Mutating a helical minibinder against a ribosomal protein acetyltransferase

The target is the SSU ribosomal protein S18P-alanine acetyltransferase from the Terrabacteria group: MIFRKASTKDLPSLAELRWDFHFEDHQPEPKVSKEVFINEFTEYLENSLNTGKWTVFIAEDNGFIISHIYIRKIDKVPKPGSIHREYGYVTNVYTKPAYRNQGIGNKLIQRVRNFAGSEHFEFLIVWPSNRAINFYEKAGFKIHNEIMEFRFD

The starting design is a 63-residue minibinder: SKRREELEKEVKMLYELLVEAYEDLISAIKSGKYSEEEIEGVYENFRHTLIMYIKAVAELAKQ

Backbone model:
Amino acid sequence: MIFRKASTKDLPSLAELRWDFHFEDHQPEPKVSKEVFINEFTEYLENSLNTGKWTVFIAEDNGFIISHIYIRKIDKVPKPGSIHREYGYVTNVYTKPAYRNQGIGNKLIQRVRNFAGSEHFEFLIVWPSNRAINFYEKAGFKIHNEIMEFRFD
Amino acid sequence: SKRREELEKEVKMLYELLVEAYEDLISAIKSGKYSEEEIEGVYENFRHTLIMYIKAVAELAKQ
Repeated sequence: MIFRKASTKDLPSLAELRWDFHFEDHQPEPKVSKEVFINEFTEYLENSLNTGKWTVFIAEDNGFIISHIYIRKIDKVPKPGSIHREYGYVTNVYTKPAYRNQGIGNKLIQRVRNFAGSEHFEFLIVWPSNRAINFYEKAGFKIHNEIMEFRFD
Repeated sequence: SKRREELEKEVKMLYELLVEAYEDLISAIKSGKYSEEEIEGVYENFRHTLIMYIKAVAELAKQ
């Protein structure tokens, strides 16, 4: 098993996994075909991976991606004392069912933390499902109850 | 102290991750199955882990 940062060559495989994950978790009817989705996903992320706005960490077994975590770099408004200020949004945490409960997700999130720390991110945030809270707490995330949300739907 | 104990646990965890990242890199190279770009992705896990390990060791030494 190999843990690595994804390249743009991985995007079609990642798009297929994102399609499958959609049906596992929520099961709303798709608005597009699988083929259209894969093309749109690949176009969206190709530039973002090249610029580093999105970074994707993967676990690979025998040439197949079996787990991934996405992190988006978000720039903050500069301050006179700190011009370059960034934090990370962690999302799309997924491990194939047959590979769950083997510590793979924990190994990936540690690599995400090491990436963000070495790149001097101020903090990481996540919007966890209830079932994922324990996973993030074990990875060193702490609940912070001061986030406020305005919904338009 | 509780701070020292937390740092010792972090240093141990980071060392284990560093060894795994090194082994992943060597295995990926020896397999001949990966492009230079993919090998770079494996190497970046090692590099990021090394940076965090060095920071943790330095912080523990101040305790």

The site combines the target's N-terminal strand, including I2, F3, R4 and K5, with a helix bearing K107, Q110, R111, N114, F115 and S118. Both helices of the binder lie against it, and the first parent is the starting design. All structures and binding effects described here are computed, not measured.

The first mutant combines D24S and H48D, and is predicted to bind about as strongly as the parent. S24 gives up a salt bridge to target R111, while D48 gains one to target K5 and keeps the hydrogen bond to target S118. Binder R47 loses its pairing with target E119 and sits near the like-charged K5. Gains and losses may cancel, and the parent is retained.

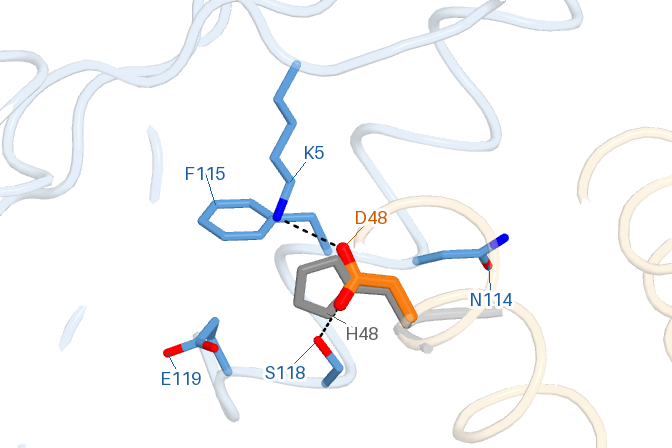
H48D among target K5, N114, F115, S118 and E119, with the old side chain gray, the new one orange and target residues blue. Dashes in these pictures mark polar contacts in a single prediction; a bond that most other predictions lack is treated as absent in the text.

With E37Q and E38K, predicted engagement of the target wanes sharply, and no reliable bound structure emerges. In the parent, E37 rests on target S7 and E38 forms a salt bridge with target R4. A lysine at 38 would face that arginine with its own positive charge, a plausible cause, although E37Q may contribute.

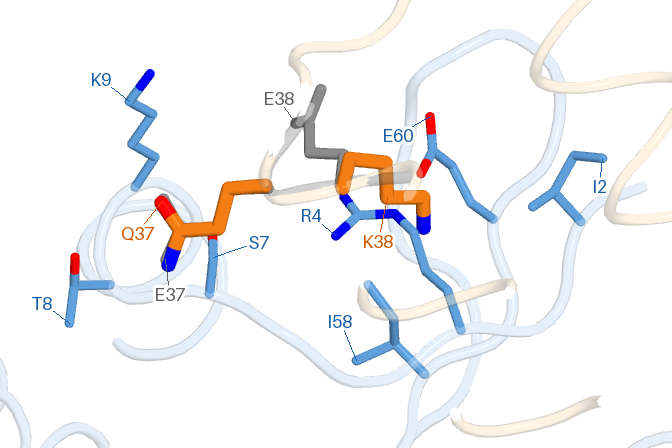
E38K and E37Q overlaid on the parent's pose, near target R4, S7 and K9.

Under E20Y and N45Y, interaction is expected to be strongly disfavoured. The binder cannot be placed with confidence. Tyrosine at 20 cannot reproduce the glutamate's salt bridges to target K107 and R111, and at 45 it replaces a compact amide that hydrogen bonds to the backbone of target F3. Either loss could be costly.

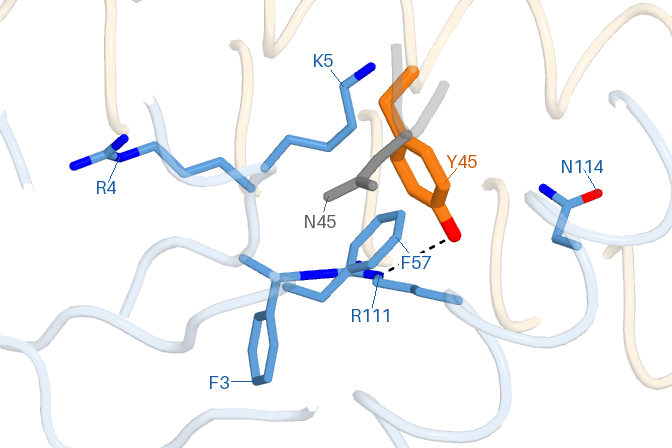
N45Y near target F3, R4, K5 and R111.

The S35D and N45W mutant is predicted to bind less strongly, and its placement is also uncertain. S35, in the binder's loop, only grazes target K9, whereas N45 lies against the target's strand. Suspicion therefore falls on the bulky tryptophan, which is unlikely to preserve the amide's backbone hydrogen bond.

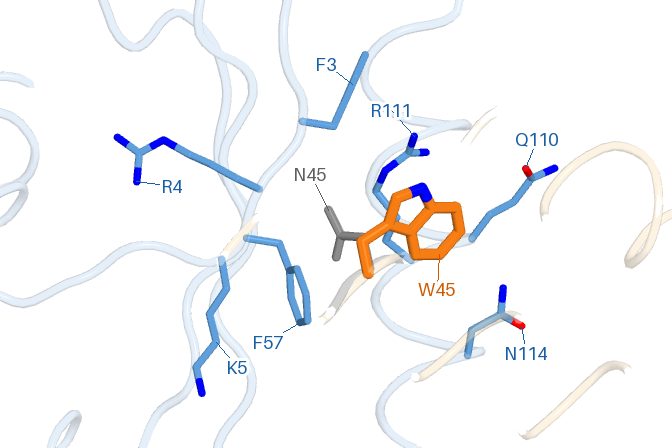
N45W near target F3, F57, R111 and N114.

With S27K and E38Q, modelled engagement intensifies. Where serine hardly reached target I2, the longer K27 packs against it and hydrogen bonds to the backbone of target M1. Q38 still lies on target R4, losing the salt bridge but also the repulsion from nearby target D10. A neutral amide may suit a position between opposite charges, though the two effects cannot be separated. This mutant becomes the parent.

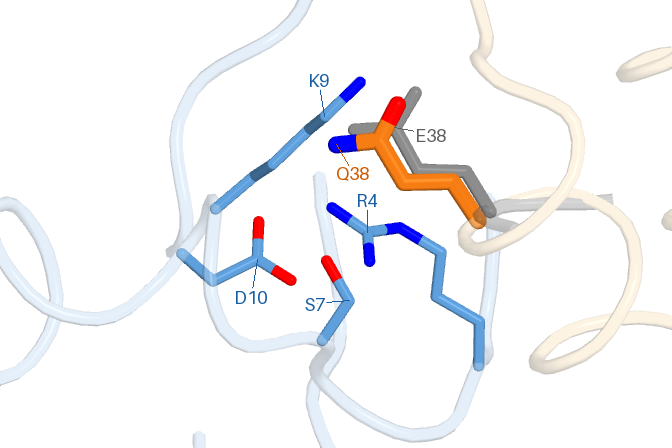
E38Q beside target R4, S7, K9 and D10.

Under L14H and A28F, interaction is predicted to be heavily disfavoured, with no dependable model of the complex. Both positions in the first helix make only glancing contact, L14 with target N114 and A28 with target I2. Such contacts do not explain the loss, though the new rings might crowd the interface or disturb the binder's own packing.

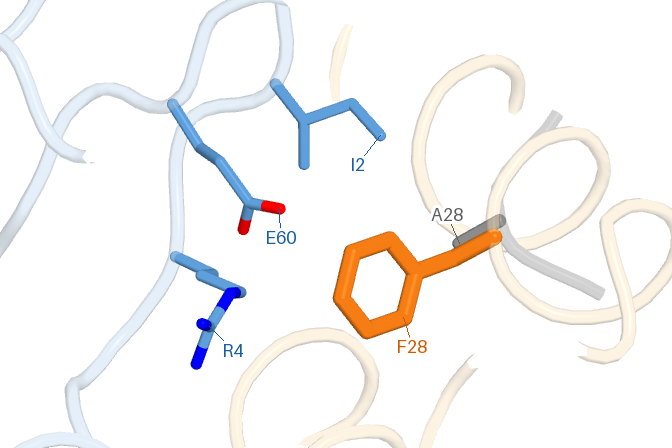
A28F near target I2, R4 and E60.

The N45W and M52S mutant is expected to bind far less strongly and has no well-defined placement. Tryptophan again displaces the amide that bonds to target F3. Serine, meanwhile, is probably too short to cover target N114, G117 and S118 as methionine does, so both segments of the site may lose support.

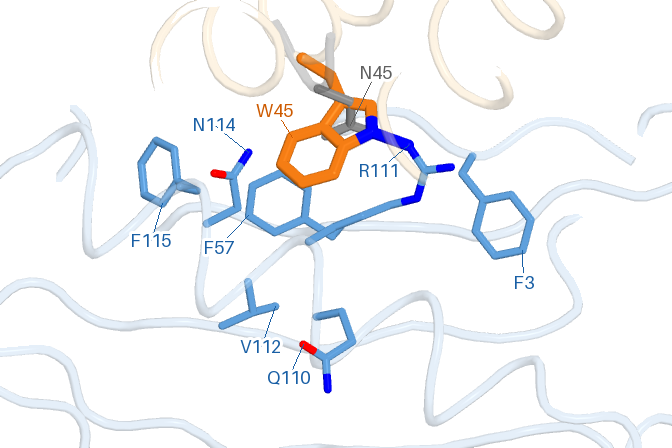
N45W among target F3, F57, R111 and F115.

With V42A and H48D, predicted engagement grows stronger. A42 withdraws from target R4 and only brushes the strand. D48 again pairs with target K5 and hydrogen bonds to target S118, at the cost of binder R47's salt bridge to target E119. Binder D24 gains packing on target F3 and a salt bridge to target R111. Because H48D brought no net gain alongside D24S, its context seems to matter, and the smaller alanine may let the binder settle closer. Both mutations pass into the new parent.

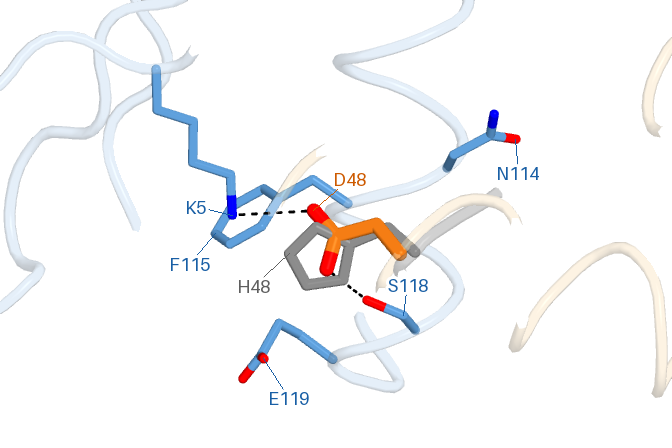
H48D beside target K5, N114, F115, S118 and E119.

Under D24S and E44K, interaction is expected to be severely disfavoured, and the bound arrangement is unresolved. S24 cannot keep the salt bridge to target R111, but the first mutant tolerated that. The likelier cause is E44K, which replaces a salt bridge to target K5 with a second lysine, close to the already positive binder R47.

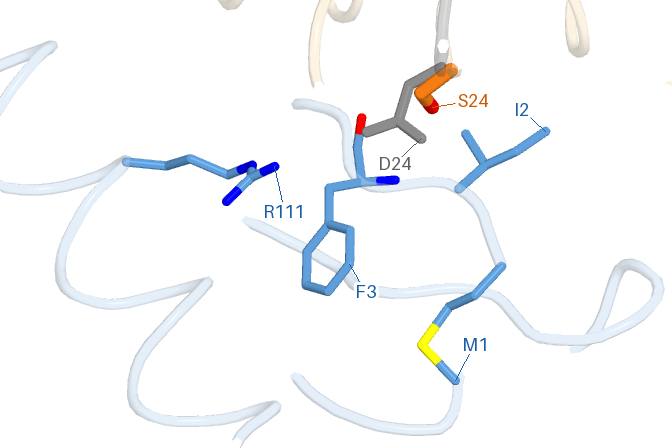
D24S overlaid on the parent's pose, beside target M1, I2, F3 and R111.

The A28V and Q38W mutant is predicted to bind much less strongly, and yields no trustworthy complex. In this parent, Q38 packs on target R4 and hydrogen bonds to target D10, a polar niche that a large indole may fit poorly. Valine also adds bulk near target I2, so the blame cannot be assigned.

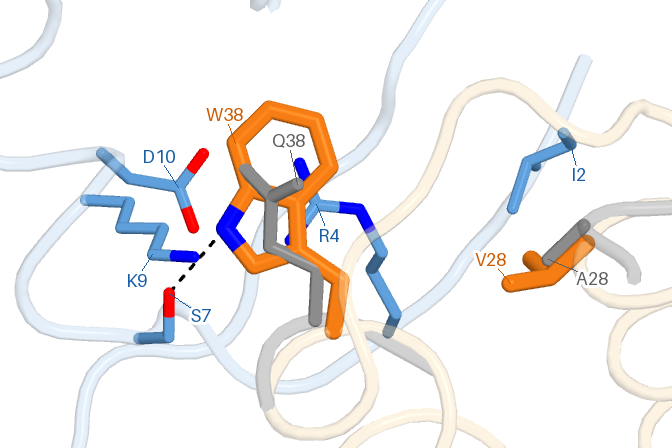
Q38W and A28V near target I2, R4, K9 and D10.

With K27P and E37D, computed engagement falls steeply. D37 trades packing on target S7 for a salt bridge to target K9, but P27 loses the lysine's hold on target I2. Binder D24 also loses its hydrogen bond to the backbone of target F3, and binder Y34 releases target E60. Proline lacks the backbone NH that a helix needs, and a distorted first helix could explain these wider losses. A new salt bridge does not guarantee a better design.

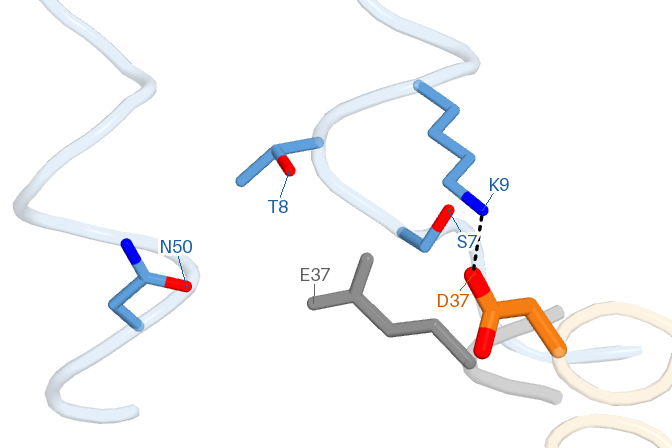
E37D near target S7, T8 and K9.

Under Q38Y and N45Y, predicted interaction is greatly disfavoured, leaving no credible bound structure. The parent's amides flank target R4, with Q38 bonding to target D10 and N45 to the backbone of target F3. Tyrosine can form hydrogen bonds too, but its hydroxyl sits beyond a rigid ring and probably overshoots these partners.

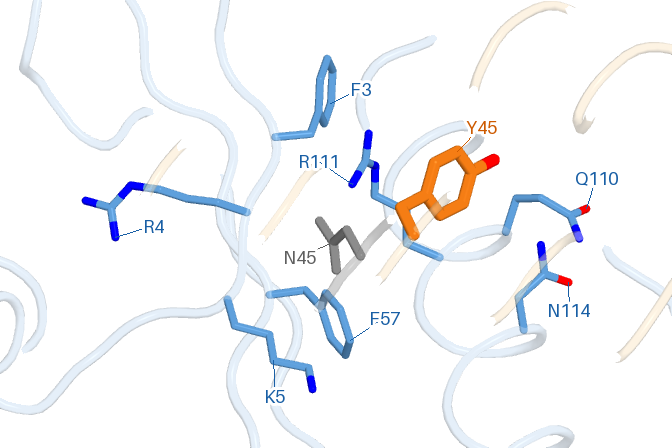
N45Y among target F3, R4, K5, F57 and R111.

The E44F and M52K mutant is expected to bind far more weakly, with its position on the target undetermined. Phenylalanine cannot supply the charge that pairs E44 with target K5. Lysine is about as long as methionine, but brings a charge to the uncharged patch at target N114 and G117.

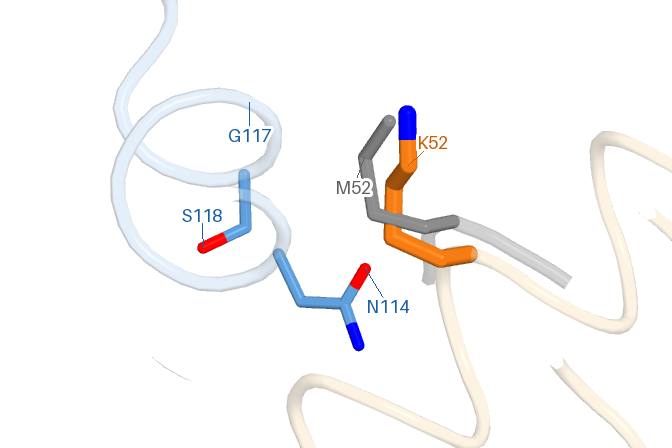
M52K beside target N114, G117 and S118.

With K27Y and I51K, modelled engagement wanes. Y27 makes only slight contact with target I2, and binder D24 no longer packs on target F3. K51 still rests on target S118, as isoleucine did. The visible losses thus lie along the strand, suggesting that flexible lysine fits position 27 better than a ring does, although I51K may share the cost.

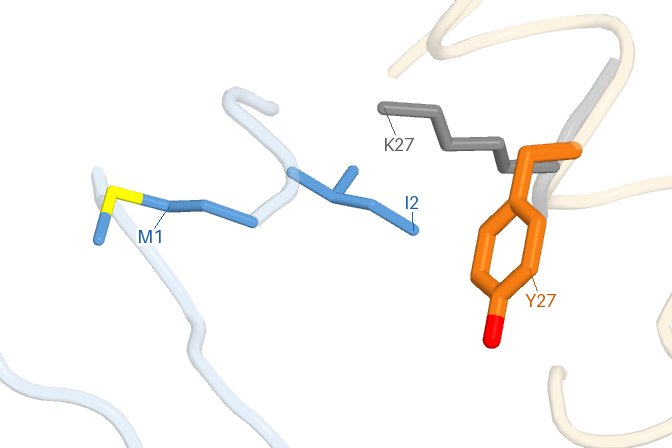
K27Y beside target M1 and I2.

Under E44N and M52N, interaction is predicted to be strongly disfavoured, and no convincing complex forms in the model. Asparagine lacks both the charge that E44 offers target K5 and the nonpolar reach of M52 over target N114 and G117. The result agrees with earlier mutations at these positions, though neither has been changed alone.

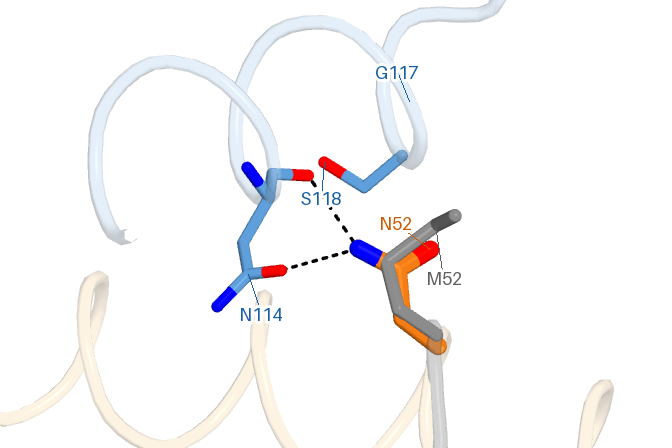
M52N near target N114, G117 and S118.

The L14Q and D24S mutant is predicted to bind more strongly. Q14 hydrogen bonds to target N114, which leucine scarcely touched. S24 loses the salt bridge to target R111 but keeps the packing on target I2 and F3 and the hydrogen bond to the F3 backbone. Elsewhere, binder M13 regains contact with target Q110, binder E20 packs on F3, and the backbone of binder L17 bonds to R111, while binder N45 leaves that arginine. The first helix appears better seated, and both mutations are kept. The tolerance of S24 also strengthens the earlier case against E44K.

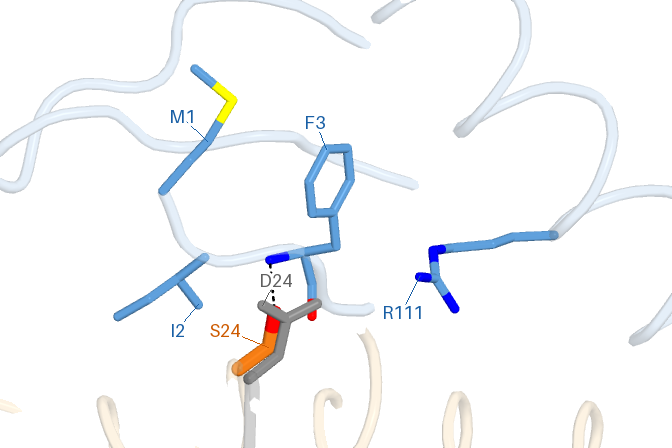
D24S beside target M1, I2, F3 and R111.

This mutant is the best design overall, with a confidently modelled interface and far better predicted binding than the start. It carries L14Q, D24S, S27K, E38Q, V42A and H48D: SKRREELEKEVKMQYELLVEAYESLIKAIKSGKYSEEQIEGAYENFRDTLIMYIKAVAELAKQ

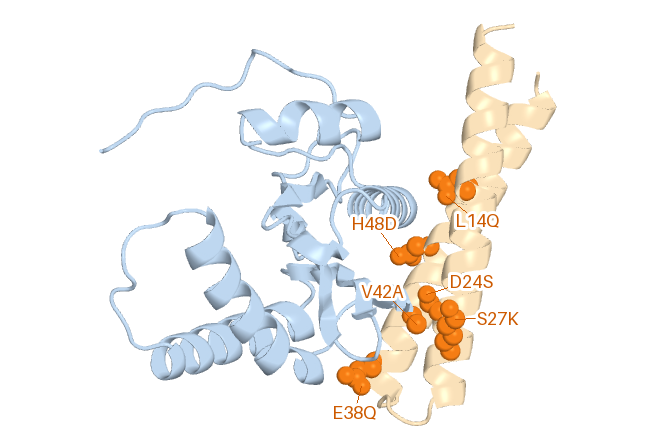
The final complex, with the target pale blue, the binder pale orange and the side chains that differ from the start as orange spheres.

The predictions favour a binder that meets the target's N-terminal strand with modest polar side chains. Binder S24 and N45 hydrogen bond to the backbone of target F3, and binder G41 bonds backbone to backbone with target K5, next to a small alanine at 42. A neutral amide at 38 spans target R4 and D10, while K27 and Y34 cover target I2. Acidic residues belong opposite the target's positive charges, with E20 facing K107 and R111, and E44 and D48 facing K5. Along the target's helix, the favoured design uses M13 and L17 against Q110, glutamine at 14 against N114, and nonpolar I51 and M52 over the stretch from N114 to S118.

The predictions argue against aromatic rings at binder positions 38 and 45, lysine at 38, proline at 27, extra bulk at 28, loss of the acid at 44, and polar or charged replacements for M52. Since every mutation was made as one of a pair, these preferences are inferences, best supported where several mutants agree.